User: The target is an ATPase from the TACK group, possibly just one domain of it: MVVRDEEHILVEVKSSVSRGDVYEFWRIGRLYERVEGVKPRLAIVSPYVDGEAKKAADRLGIEAYTDIV

The starting binder is a nanobody, numbered sequentially along its chain: QVQLVESGGGLVQAGGSLKVSCAASGRTSILIAMAWFRQAPGKEREFVSGIMVDGDAEYADSVKGRFTISRDNTKNTVSLQMDSLKPEDTAVYYCAASNHFTSDKIKEADMDYWGQGTQVTVSS

The two are predicted to dock like this:
């Protein structure tokens, strides 16, 4: 019997997030998947995510949490 | 190591259409940008179009409205649909790719991998 119930989540916490930061985090997720054999959920927690970064995150399926309260 | 292989080049009459494609293969590579550059005889290589992993696309002014770039991240391919071709579009078209992003625009100097090129010839 094989039990596979782990959920792998990568979380990036930054004071601010640019579009380049999103692409680099996406790349880290791809490398993680290669090493671990499991596709992780990707989440960014930052009070400041610029508009281009938000669009990139949405398009790449990266969760973004920008509410600081 | 990543290899890029272009295909789809050829001879077409002015006003015609052509699609060039590029496939990436080799070691696992996380390609953030893929792009097309071109070089006509006696001229410097110039940016044509590029596309980011999220689908954000950029075009040189000389091709806007005539060329359309698309990308398949599952197959690691990029295609360039070229419509309303002009004799001035005659060039060797190079596929390029980068596994990093250091600026807000796709730049030749940032490309890590290059294809061998495919000839596109537009006759009048």

All structures and outcomes here are computed, and none has been confirmed by experiment.

In the first round, is the Asp54→Glu/Phe101→Leu/Asp104→Glu variant predicted to bind less or more avidly than the starting binder?

Model: Far less avidly. In CDR2, Glu54 keeps the hydrogen bond to target Tyr23, but both this position and binder Asp56 lose their salt bridges to target Arg59. In CDR3, Leu101 gives up packing against target Arg19, while Glu104 keeps its backbone bond there. Any of these losses could contribute.

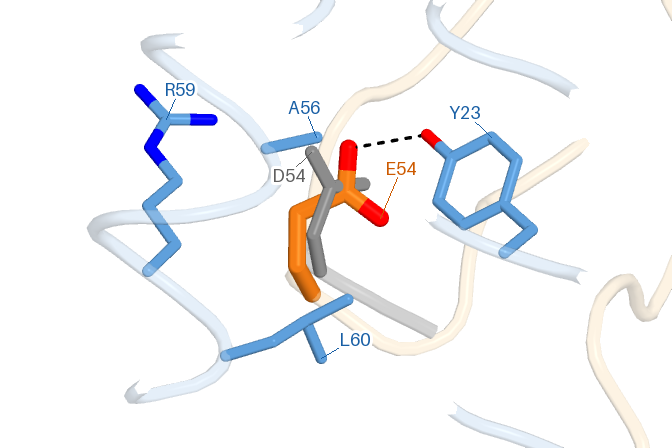
Asp54→Glu beside target Tyr23, Ala56, Arg59 and Leu60, with the old side chain gray, the new one orange and target residues blue. Only one of the repeated predictions is pictured each time, with dashes for its possible hydrogen bonds; a bond that most other predictions lack is treated as absent in the text.

User: If the binder carried Thr28→Val/Leu31→Lys/Asp104→Gln, would predicted binding get stronger?

Model: No, it would weaken sharply, and the variant cannot be placed reliably. The original CDR1 residues 28 and 31 only graze target Arg34 and Trp26. Adding lysine and removing an acid may suit this arginine-rich surface poorly.

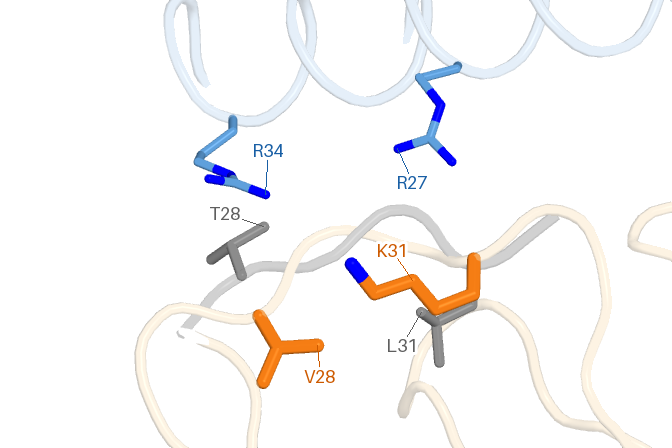
Thr28→Val and Leu31→Lys near target Arg27 and Arg34.

User: What's Ile30→Val/Asn99→Ser/Phe101→Leu likely to do to predicted binding?

Model: Likely diminish it. The shorter Val30 still meets target Arg27 and Leu31 but no longer Trp26 or Arg30, and Leu101 again misses target Arg19. Ser99 preserves the backbone bond to target Arg27, so lost packing is the plausible cause.

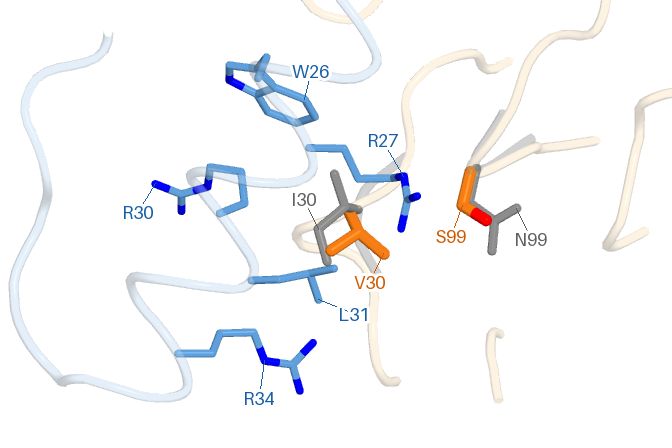
Ile30→Val and Asn99→Ser with target Trp26, Arg27, Arg30, Leu31 and Arg34.

User: If the running best acquires Asn99→Leu, which direction would predicted binding move?

Model: Upward, most likely, and this becomes the running best. Both residues hydrogen-bond to target Arg27 through the backbone, so the contacts do not explain the gain.

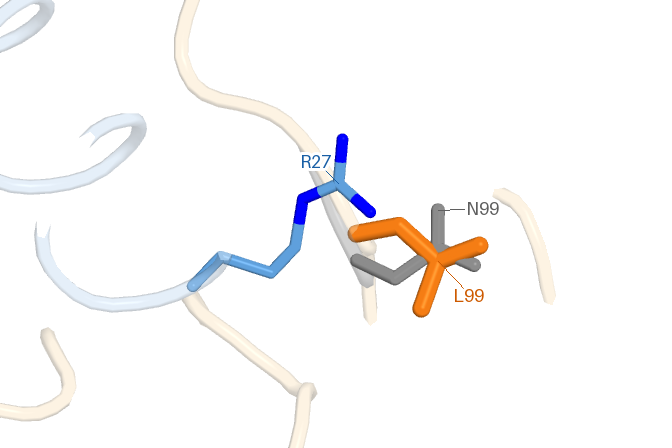
Asn99→Leu beside target Arg27.

User: Is Phe101→Tyr predicted to improve complementarity with the target?

Model: No, predicted binding worsens. The ring still lies against target Arg19 and Tyr23 and adds Gly20, while binder Asp104 trades its backbone bond to Arg19 for a salt bridge. No obvious defect appears, though the added hydroxyl may be awkward to accommodate.

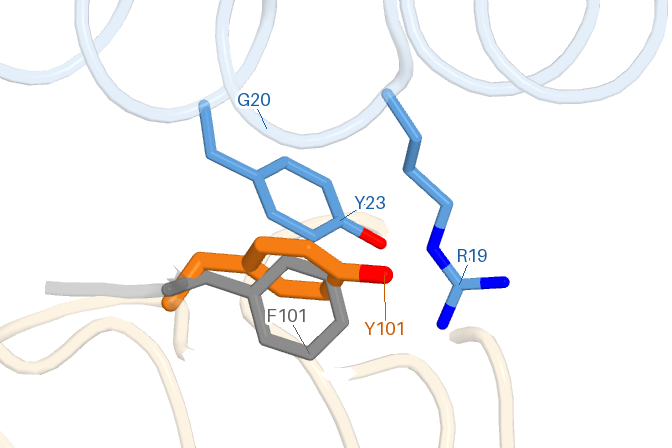
Phe101→Tyr with target Arg19, Gly20 and Tyr23.

User: Is the Ile32→Met/Asp56→Asn/Leu99→Val variant expected to bind less or more avidly than the running best?

Model: Much less avidly, with no trustworthy binding arrangement. The mutations alter Ile32, which nestles against target Tyr23, Glu24, Trp26 and Arg27, remove the charge pairing with target Arg19 and Arg59, and replace the helpful Leu99. Their effects cannot be separated.

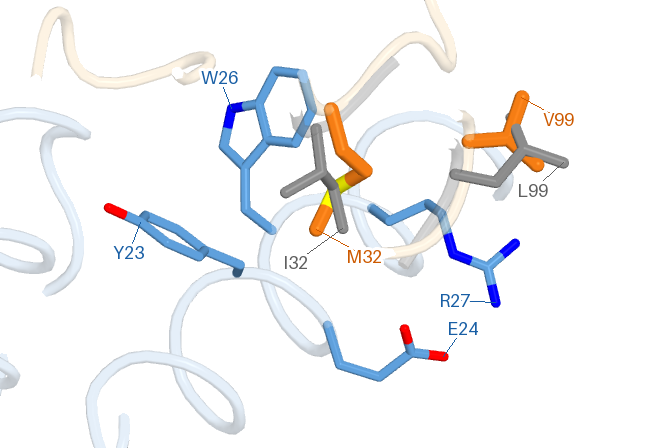
Ile32→Met and Leu99→Val near target Tyr23, Glu24, Trp26 and Arg27.

User: With Ser29→Ile/Met52→Leu/Asp56→Tyr, would modelled binding get stronger?

Model: No, it would weaken instead. Tyr56 rests against target Arg19 but forfeits the salt bridges to Arg19 and Arg59. Leu52 meets target Tyr23 as methionine does, and Ile29 only brushes target Arg34. New backbone bonds from CDR1 apparently do not compensate.

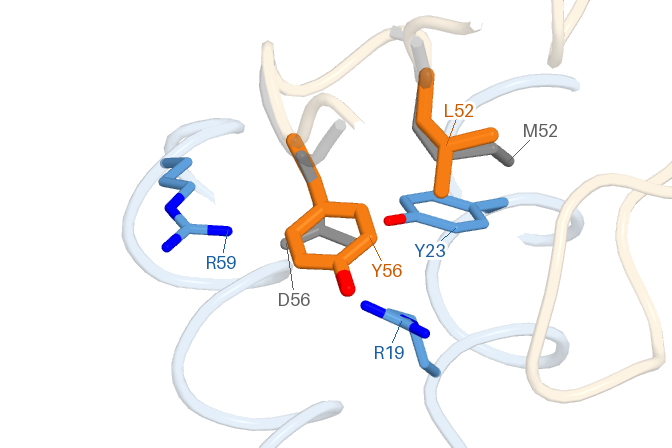
Asp56→Tyr and Met52→Leu with target Arg19, Tyr23 and Arg59.

User: What's Ser29→Asp/Ile30→Asp/Met52→Leu expected to do to binding?

Model: Likely enhance it, and all three carry forward. Where serine hardly engages, Asp29 forms a salt bridge with target Arg34 and a backbone bond with Arg30. Asp30 swaps hydrophobic contact with target Leu31 for salt bridges to Arg27 and Arg34. Leu52 stays against target Tyr23, and binder Glu58 now pairs with target Arg19. Matching acids to the arginine cluster plausibly helps, though no mutation is isolated.

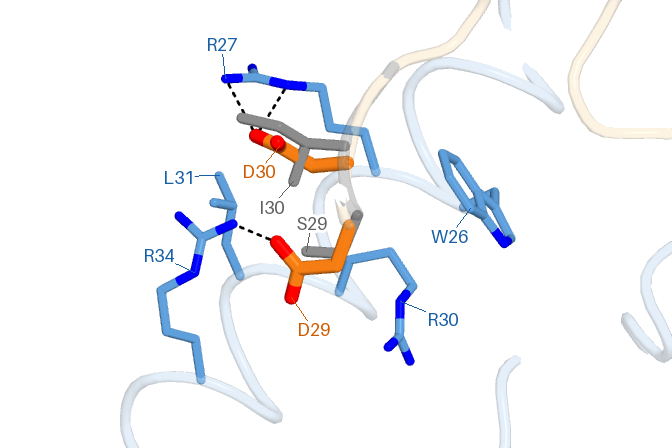
Ile30→Asp and Ser29→Asp with target Trp26, Arg27, Arg30, Leu31 and Arg34.

User: Suppose the next round adds Leu52→Thr/Asp56→Leu/His100→Ser. Which way would predicted binding move?

Model: Upward, giving a new running best. Thr52 keeps the packing against target Tyr23 and adds a hydrogen bond to it. Leu56 gives up a salt bridge to target Arg19, but leans on Arg59 and removes a negative charge near target Glu52. Ser100 has no stable contact, where histidine only grazes target Glu24. The added bond and relieved repulsion may both help.

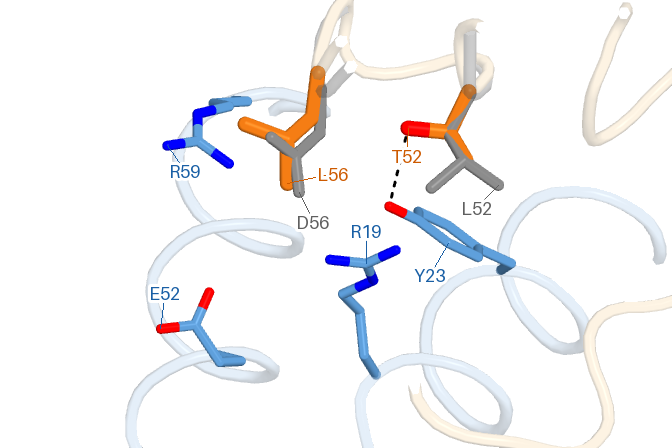
Asp56→Leu and Leu52→Thr with target Arg19, Tyr23, Glu52 and Arg59.

User: Does Leu31→Gly/Glu58→Tyr/Asp104→Arg improve the modelled fit?

Model: No, predicted binding worsens greatly, and no dependable complex emerges. Tyr58 removes the acid paired with target Arg19, and Arg104 puts a positive charge at a position near that same arginine. Gly31 might also loosen CDR1, but these explanations remain guesses.

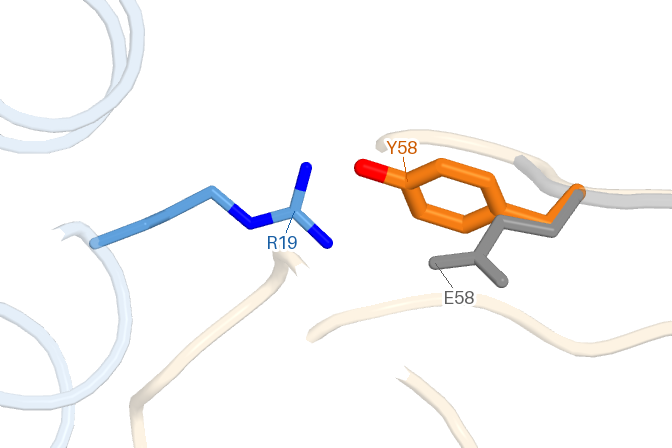
Glu58→Tyr, laid onto the earlier design's pose, beside target Arg19.

User: Is the Asp104→Ser variant predicted to bind less or more avidly than the running best?

Model: About equally avidly, so Asp104 stays. Either residue only skims target Arg19, suggesting this charge now matters little. Binder Asp29 loses its backbone bond to target Arg30 at no evident cost.

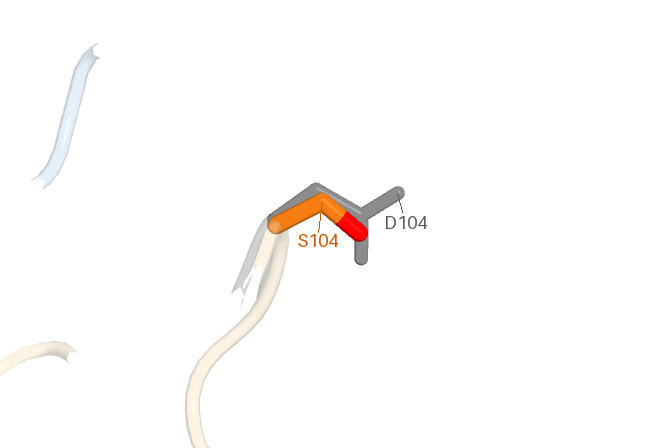
Asp104→Ser, with no target residue close enough to be drawn.

User: If the binder carried Leu56→Asp/Leu99→Asp/Asp104→Ser, would predicted binding strengthen?

Model: No, it would weaken. Asp56 forms salt bridges with target Arg19 and Arg59, and Asp99 with target Arg27, where the leucines offer packing. Since Asp104→Ser alone is neutral, replacing one or both leucines is the likely cost. Salt bridges may not repay the penalty of stripping water from charged groups.

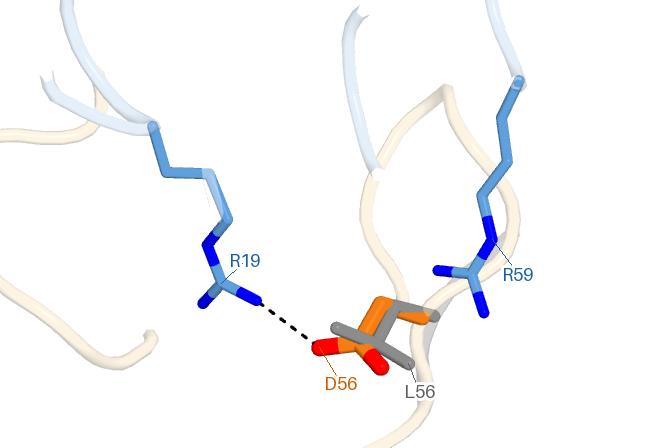
Leu56→Asp with target Arg19 and Arg59.

User: What's Phe101→Asp likely to do in the prediction?

Model: Likely diminish binding severely. Aspartate keeps contact with target Gly20 and Tyr23 but loses Arg19, forming no salt bridge to it. Binder Thr52 also loses its hydrogen bond to Tyr23, and CDR1 loses contacts with target Arg30. The phenyl ring seems to help seat the whole interface.

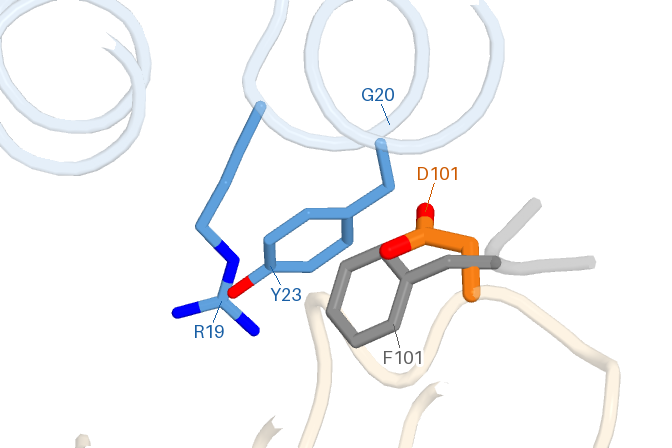
Phe101→Asp with target Arg19, Gly20 and Tyr23.

User: If the running best acquires Asp29→Trp/Thr52→Ile/Leu56→Pro, where would computed binding go?

Model: Steeply downward, most likely. Trp29 spreads across target Arg30, Leu31 and Arg34, but binder positions 29 and 30 both lose their salt bridges to Arg34. Ile52 cannot hydrogen-bond to target Tyr23, and Pro56 retains only a glancing contact with target Arg59. Added bulk apparently cannot offset these losses.

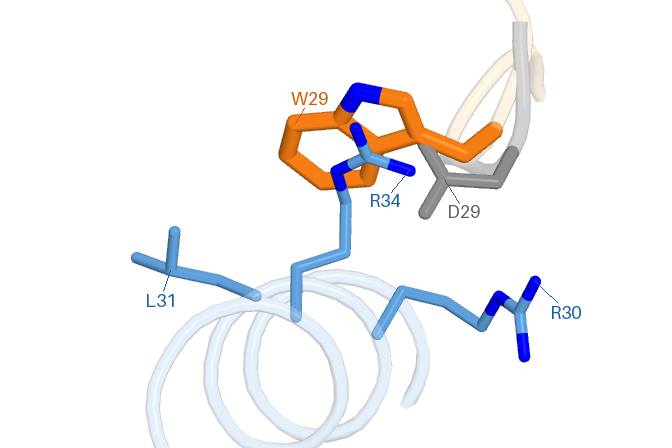
Asp29→Trp with target Arg30, Leu31 and Arg34.

User: Is Arg27→Trp/Asp30→Ala/Leu31→Met expected to improve complementarity?

Model: No, predicted binding worsens. Binder Trp27 replaces a like-charge encounter with target Arg34 by packing, and Met31, like leucine, hardly reaches target Trp26. Ala30, however, loses the salt bridges to target Arg27 and Arg34, which probably outweighs that relief.

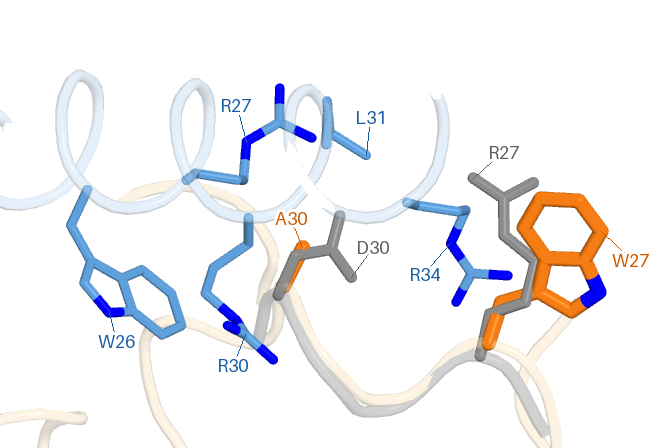
Asp30→Ala and Arg27→Trp with target Trp26, Arg27, Arg30, Leu31 and Arg34.

User: Is the Arg27→Trp/Thr52→Asp/Asp104→Glu variant predicted to bind less or more avidly than the running best?

Model: Far less avidly. Asp52 keeps the hydrogen bond to target Tyr23 and gains a salt bridge to Arg19, while Glu104 has no lasting contact. Trp27 again lies against target Arg34, and binder Asp30 loses its salt bridge there. Disturbing CDR1 or burying a charge beside Tyr23 could be responsible, but the contacts do not settle it.

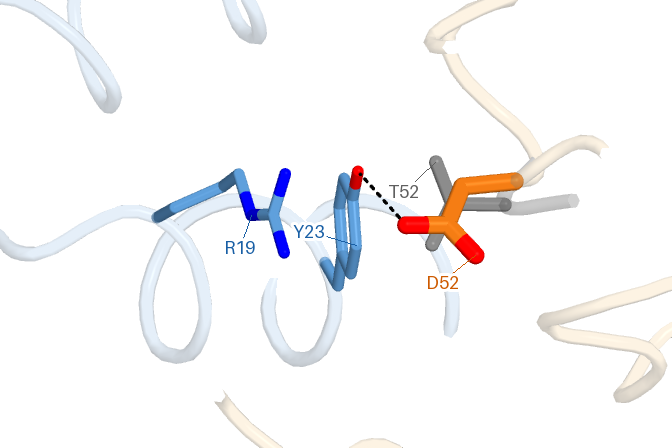
Thr52→Asp with target Arg19 and Tyr23.

User: Which design is best overall, and what does this target want?

Model: The best carries Ser29→Asp/Ile30→Asp/Met52→Thr/Asp56→Leu/Asn99→Leu/His100→Ser. It has a confidently modelled interface and is predicted to bind far better than the start: QVQLVESGGGLVQAGGSLKVSCAASGRTDDLIAMAWFRQAPGKEREFVSGITVDGLAEYADSVKGRFTISRDNTKNTVSLQMDSLKPEDTAVYYCAASLSFTSDKIKEADMDYWGQGTQVTVSS

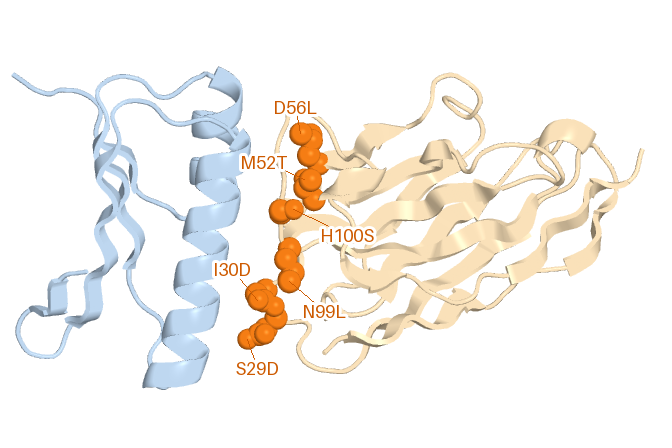
The whole final complex, with the target pale blue, the binder pale orange and side chains that differ from the start as orange spheres.

The predictions favor well-placed acids around a mostly uncharged center on this helical, arginine-rich surface. Binder Asp29 and Asp30 face the target's Arg27, Arg30 and Arg34 cluster, Asp54 pairs with target Arg59, and Glu58 with target Arg19.

In the center, binder Ile32, Val53 and Phe101 pack around target Tyr23, the first two also reaching Trp26, while the small, polar Thr52 hydrogen-bonds to Tyr23. Leucines at binder positions 56 and 99 lie along target Arg59 and Arg27. Phe101 and Leu99 have the clearest support, from single mutations, and position 104 tolerates serine.

The predictions argue against replacing Phe101, even with tyrosine, or removing the CDR1 acids. They also discourage adding positive charge or placing an acid beside every arginine: variants that add aspartate at 52, 56, 99 or 101 are all predicted to bind more weakly, even when new salt bridges form.